Nanobody substitutions against a mycobacterial DUF2694 protein

An aspartate stands out at this site on the DUF2694 domain-containing protein from Mycobacterium, its charged side chain about one helical turn from a nonpolar leucine and valine. The binder is a 123-residue nanobody, and numbering runs sequentially along each chain. All structures and outcomes here are computed, so experiments might show something different.

Target: MADSDEQAASEPTIVECSADGTLLIEVDYSGEQVRVQLEPEAATWPMEVLADRIIRLHRLALMRARADRRLVENFGVSPTRGWPSHAEVDEYRRSAIDF

Starting binder: EVQLVESGGGLVQPGRSLTLSCAASGFTVSTNAMGWYRQAPGKQRELVAAITSSLTGVADSVKGRFTISRDNAKNSIYLQMNSLRPEDTALYYCAKIHDGSSDDDNNTEYNYWGQGTQVTVSS

A model of the two together, with the target as the first chain:
């Protein structure tokens, strides 16, 4: 019988979805891509449109992961330099995620 | 209009536990950064726990004793406070956190605040 079973709790991830629901990107907090989900509508896009939309949504997810870490790791101390605030993440979503 | 209503404060003995609640309206808690701050008499208000859509954290001074959580259906966040100590005595505030710029330390100017709930830990 095998008693040594390594079970780790699920690591948290960031999920970002386009406003129209056609594309979903999931990353872990180190920035590694965990999942990309495309609805069938996305298969009709030109390849350069698909690539650009994946890149923009992935960037959003990475920015949010860093903003979250900046907040929860920086309890009253100077923020980690070069990482966005939540306001900056929200502005990027507003300006860049038009799909 | 953003509103935050704290509850659950009280007088408790050292070593006991208490759960604070914060009911939010005017925005969705699951997609916003939120936190619990506390302010003891004569001290500055300090962040003790924060929660975002996917991540939580607590200040070093309460690590292992306090836990922040969220109930999306009730649009509420909670602070579970275990092993309470007299130094935890403070007015506890729920906040919707808006850290407006990556260049500006400790900027709480744009936070929305509740009225606070008093926690007193005394023999």
């Amino acid at each position: 019988m095998a008693d040594s079973d390594e079970q780790a709790a699920s690591e948290p991830t960031i999920v970002e979805c386009s406003a129209d629901g056609t594309l979903l990107i999931e990353v872990d907090y180190s920035g590694e891509q965990v999942r990309v989900q495309l609805e069938p509508e996305a298969a009709t896009w030109p390849m350069e449109v698909l690539a650009d939309r994946i890149i923009r949504l992935h960037r959003l997810a990475l920015m949010r992961a860093r903003a979250d870490r900046r907040l929860v790791e920086n309890f009253g101390v100077s923020p980690t330099r070069g990482w966005p605030s939540h306001a900056e993440v929200d502005e990027y979503r507003r300006s860049a995620i038009d799909f | 209009e953003v509103q935050l209503v704290e509850s659950g404060g009280g007088l408790v003995q050292p070593g006991r536990s208490l759960t604070l609640s914060c009911a939010a309206s005017g925005f969705t808690v699951s997609t916003n950064a939120m936190g619990w701050y506390r302010q003891a008499p004569g001290k500055q208000r300090e962040l003790v726990a924060a929660i975002t859509s996917s991540l939580t954290g607590v200040a070093d001074s309460v690590k292992g004793r306090f836990t922040i959580s969220r109930d999306n259906a009730k649009n509420s966040i909670y602070l579970q406070m275990n092993s309470l100590r007299p130094e935890d005595t403070a007015l506890y505030y729920c906040a919707k956190i808006h850290d407006g710029s990556s260049d500006d330390d400790n900027n709480t100017e744009y936070n929305y605040w509740g009225q606070g709930t008093q926690v007193t830990v005394s023999s």

That aspartate is D68, and it hydrogen-bonds to binder T52 in CDR2. Nearby, binder L55 rests against target Y29, D68, R69 and V72. Binder A50 and I97 cover target L71, binder L47 and A59 meet target F75, and D99 in CDR3 forms a salt bridge with target R70. Each round is compared with the current lead, initially this starting binder.

1. G57L/D104E leaves the binder's predicted hold on the target far looser. Beforehand, G57 in CDR2 only grazes target V72 and F75, and D104 in CDR3 only grazes target R70. The variant cannot be placed reliably, so there are no new contacts to read. Leucine may need room that glycine does not, but this round cannot separate the two substitutions.

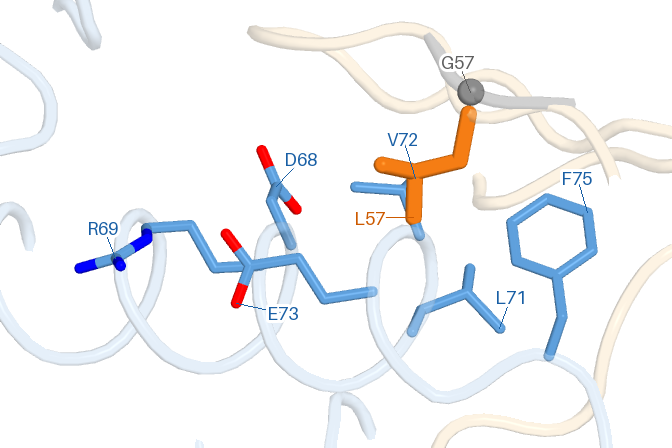
G57L laid onto the earlier pose near target V72 and F75, with the old side chain gray, the new one orange and target residues blue. Each close-up shows one of several predicted models, with close polar atoms joined by dashes; some don't hold up in repeat predictions, and the text doesn't count them.

2. S101Y/N106I is a predicted improvement and becomes the current lead. In CDR3, S101 offers a backbone hydrogen bond to target R70, whereas Y101 lies against R70, P79, P84 and S85 and hydrogen-bonds to the W83 backbone. I106 settles onto target G76, which N106 merely brushes. Binder H98 also picks up target D90, while D99 and S102 lose some packing. Greater surface coverage plausibly helps, though the credit belongs to the pair.

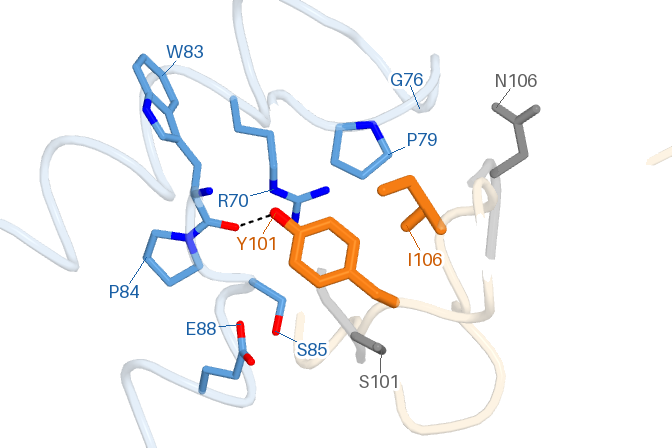
S101Y/N106I with target R70, G76, P79, W83, P84 and S85.

3. Y101G, placed in the current lead, shifts modelled binding unfavorably. The ring's packing and its bond to target W83 disappear, leaving a backbone hydrogen bond to target S85. Binder A33 also loses touch with target H86. Having a side chain at 101 seems useful, either to cover the target or to keep CDR3 less flexible than glycine does.

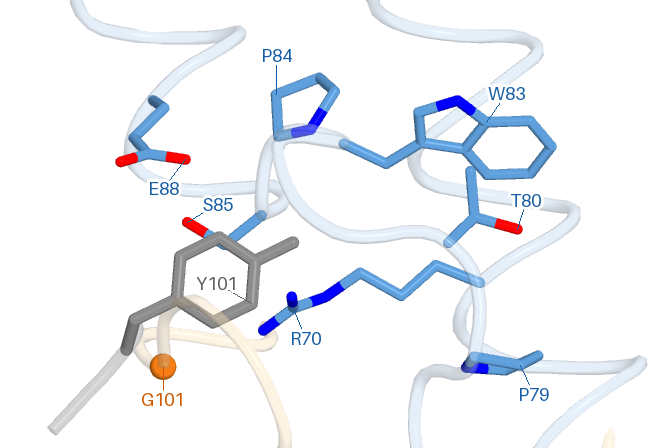
Y101G with target R70, P79, W83, P84 and S85.

4. Introducing S53R/D104E keeps predicted affinity about the same, so neither is carried forward. S53 in CDR2 hardly reaches the target, while R53 forms a salt bridge with target E16 but also lies against the positively charged R64. Attraction and repulsion may cancel. Position 104 goes from glancing contact with target S78 and P79 to nothing steady. Since D104E is tolerated here, G57L is the likelier culprit in round 1.

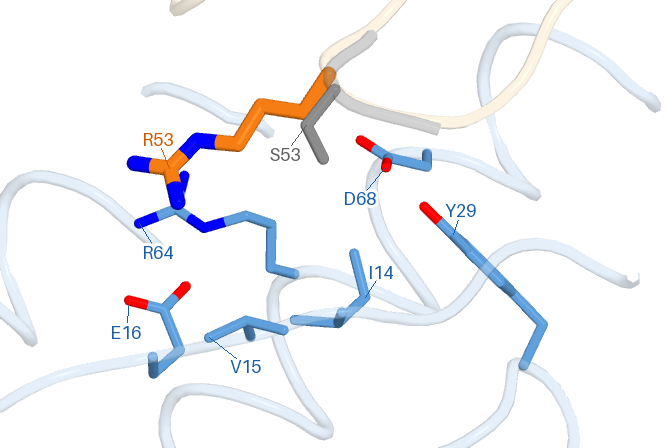
S53R with target I14, E16, Y29, R64 and D68.

5. Checked in silico, L55V looks like a downgrade. Valine retains the leucine's contacts with target P12, Y29, D68 and V72 but loses R69. The pose shifts, and binder S54 gives up target T13 and Y29 for a hydrogen bond to D68. Both side chains are nonpolar, so leucine's extra reach probably helps seat CDR2.

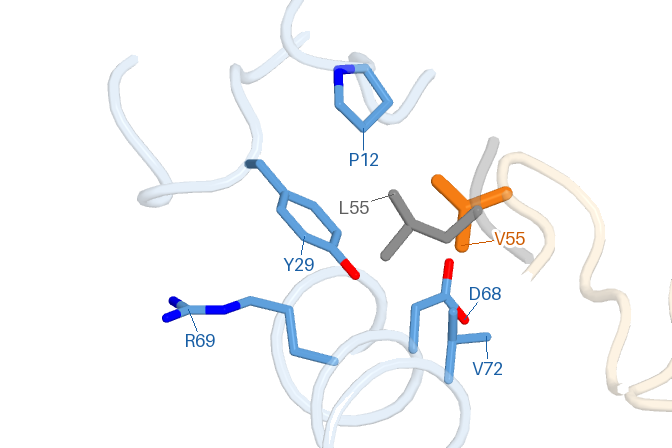
L55V with target P12, Y29, D68, R69 and V72.

6. For A33L, the computed verdict is a gain, and it joins the current lead. Alanine at this CDR1 position touches only target H86, while leucine spans both H86 and L71. Binder D99 also engages target S85 and H86 more fully, although A50 and H98 lose contacts. The larger hydrocarbon side chain likely fills space that alanine leaves open.

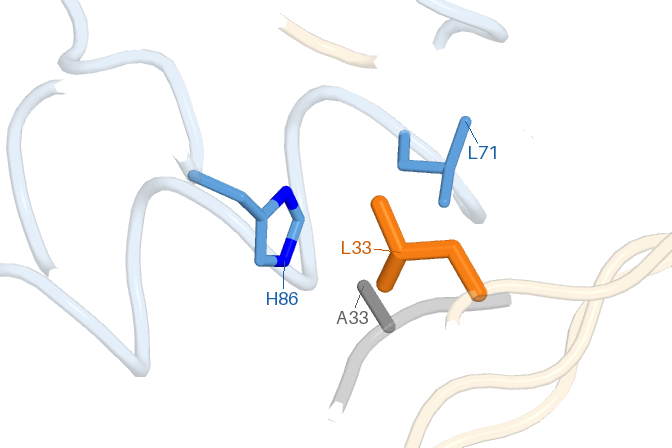
A33L with target L71 and H86.

7. Y101H leaves the predicted hold about as it was. In the model of the current lead, Y101 now only skims target R70 and S85, and histidine does the same. The extensive tyrosine packing of round 2 is evidently not a fixed feature, which may be why another ring serves equally well. Y101 stays.

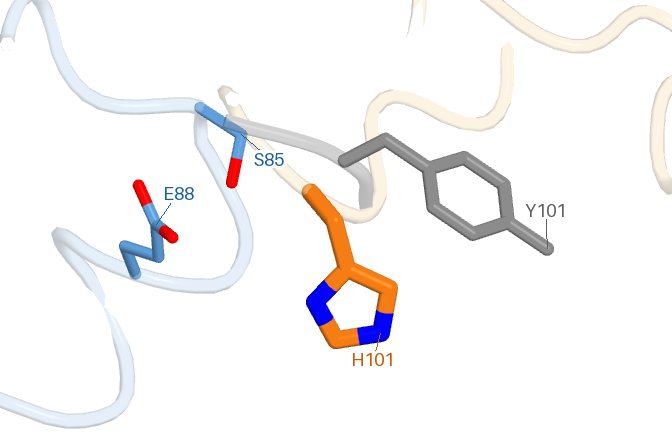
Y101H with target S85 and E88.

8. Y101N registers no real predicted change from the current lead. Asparagine replaces the tyrosine's faint contacts with a backbone hydrogen bond to target R70, and neighboring binder S102 gains packing against target P84 and S85. An aromatic ring therefore seems unnecessary, and glycine's poorer showing may reflect loop flexibility. Tyrosine is again retained.

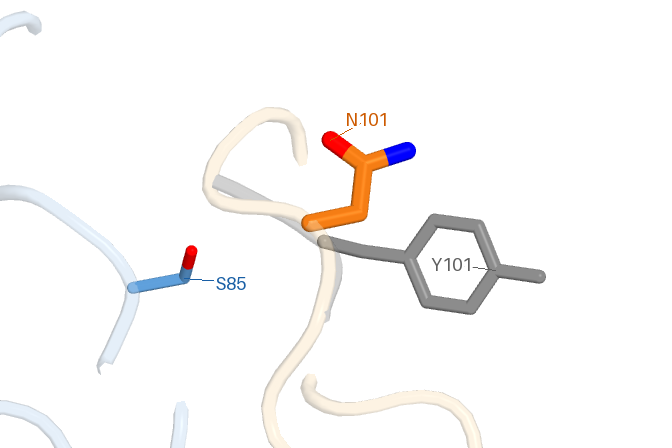
Y101N with target S85.

9. V58A, placed in the current lead, leaves modelled binding about where it was and is not kept. Both valine and alanine at this CDR2 position sit at the fringe of target V72 and F75. Trimming the side chain presumably costs little because it covers so little of the target.

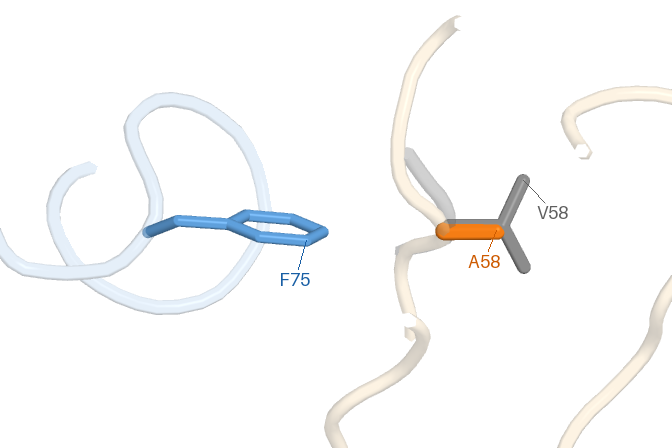
V58A with target F75.

10. Introducing T52I lowers the binder's predicted affinity. Threonine both touches target D68 and hydrogen-bonds to it. Isoleucine still touches D68 and adds target H86, but has no hydroxyl to offer. Binder L33 meanwhile loses H86, and S54 loses target Y29. The likely cost is covering a carboxylate while removing its polar partner.

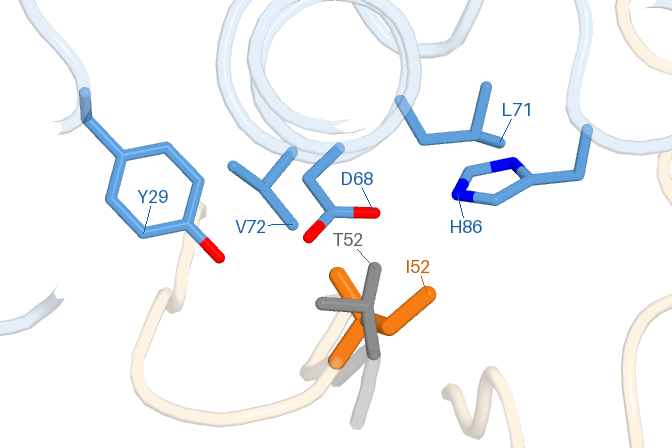
T52I with target Y29, D68 and H86.

11. In silico, G57W looks like a large downgrade. Glycine sits just within reach of target V72 and F75, and with tryptophan no dependable pose emerges. Contacts therefore cannot explain the result, but this time position 57 is changed alone. A reasonable inference is that CDR2 passes too close to the target here to admit a bulky group.

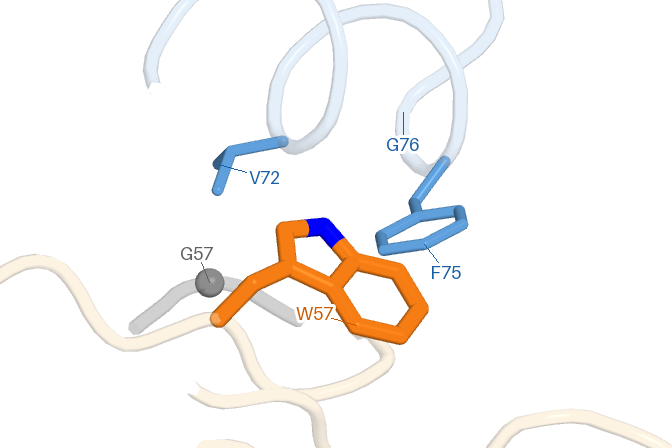
G57W with target V72, F75 and G76.

12. The computed verdict on T52I/I106V is a loss. Position 52 again forfeits its hydrogen bond to target D68, with the same lost contacts at binder L33 and S54. I106 rests on target L71 and G76, which the shorter valine scarcely reaches. T52I is already unfavorable alone, so whether I106V adds any harm is unclear.

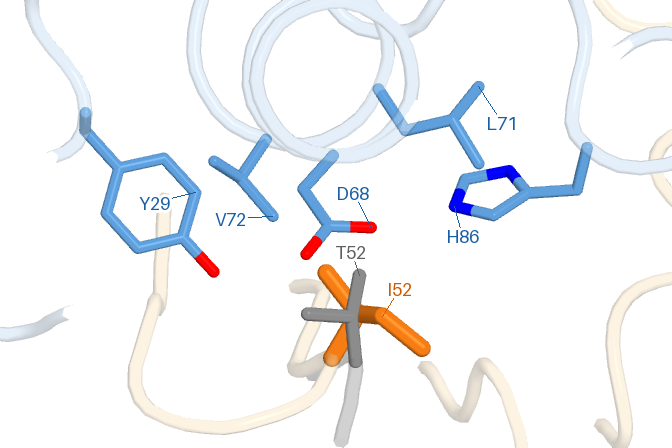
T52I with target Y29, D68, L71, V72 and H86.

13. G57R leaves the modelled hold far looser. Unlike glycine, arginine lies firmly against target V72 and F75 and hydrogen-bonds to the backbones of V72 and E73. These added contacts do not explain the drop. Every variant with a larger residue at 57 fares much worse, suggesting that the loop needs glycine's small size or its unusual backbone freedom.

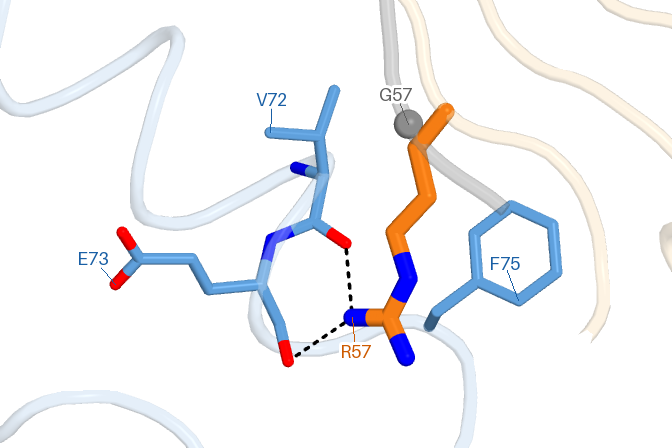
G57R with target V72, E73 and F75.

14. S54W comes out as a predicted improvement and is carried forward. Serine at this CDR2 position touches only target Y29. Tryptophan spreads across target P12, T13, I14, D28, Y29, A65 and D68, and hydrogen-bonds to D68, while binder A50 regains target L71. The indole seems well suited because it combines a broad nonpolar face with an NH group that can serve the aspartate.

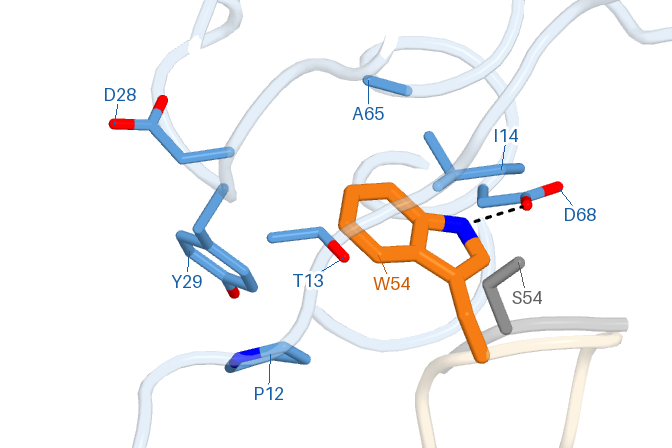
S54W with target P12, T13, I14, D28, Y29, A65 and D68.

15. L33H, placed in the current lead, shifts predicted binding sharply for the worse. Histidine touches the same target residues as leucine, L71 and H86. However, binder W54 loses target D28 and A65, and A50 moves from target L71 to V72. A polar, flat ring may fit poorly beside L71 and disturb CDR2, though the contact changes are modest for so large a drop.

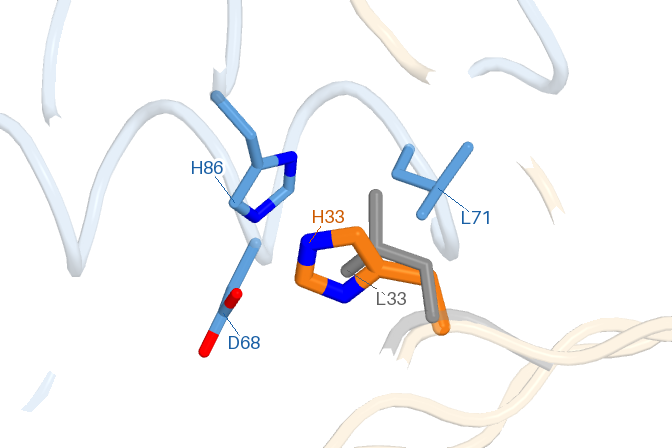
L33H with target D68, L71 and H86.

16. Introducing L33Y/Y101N greatly lowers expected affinity. Y33 keeps target L71 and H86 and adds a hydrogen bond to R64, but binder W54 loses target P12 and D28, and A50 loses L71. Position 101 trades packing on target E88 for faint contact with R70 and S85. Y101N is neutral in an earlier lead, so suspicion falls on L33Y, whose ring may unsettle CDR2 as histidine appears to.

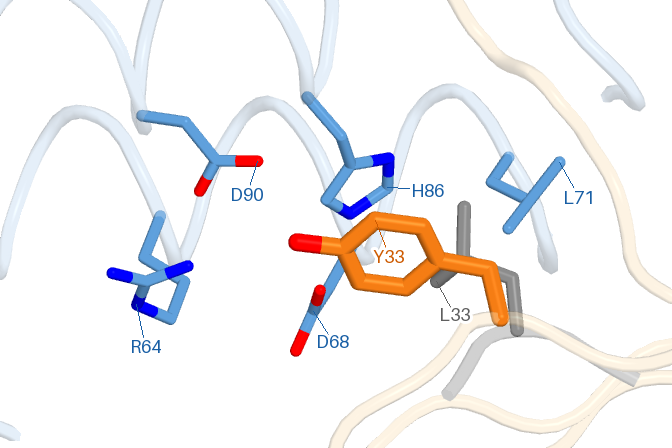
L33Y with target R64, D68, L71 and H86.

The best design of the series carries A33L/S54W/S101Y/N106I. Its predicted binding is far better than that of the start, and its interface is modelled with confidence.

Final binder: EVQLVESGGGLVQPGRSLTLSCAASGFTVSTNLMGWYRQAPGKQRELVAAITSWLTGVADSVKGRFTISRDNAKNSIYLQMNSLRPEDTALYYCAKIHDGYSDDDINTEYNYWGQGTQVTVSS

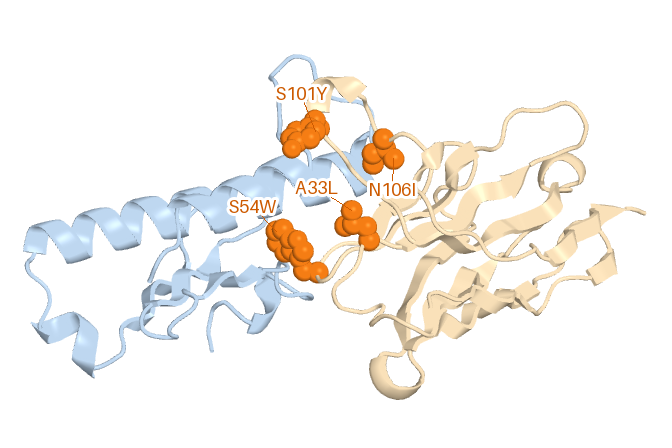
The whole final complex, with the target pale blue, the binder pale orange and the side chains that differ from the start as orange spheres.

The predictions favor a binder that surrounds target D68 with close packing while still giving it hydrogen bonds. In CDR2, that means a small hydroxyl side chain at 52, tryptophan at 54 and the full length of leucine at 55. In CDR1, they favor leucine at 33 to span target L71 and H86. Binder L47 and A59 on target F75, A50 and I97 on target L71, and the D99 salt bridge to target R70 also support the modelled interface, though none is varied here.

The edges look more permissive. Binder position 101 accepts tyrosine, histidine or asparagine, 58 accepts valine or alanine, and isoleucine at 106 is retained without a test of its own. The predictions argue against bulky replacements for G57, polar rings at 33, a shorter side chain at 55, glycine at 101, and trading the hydroxyl at 52 for more nonpolar bulk.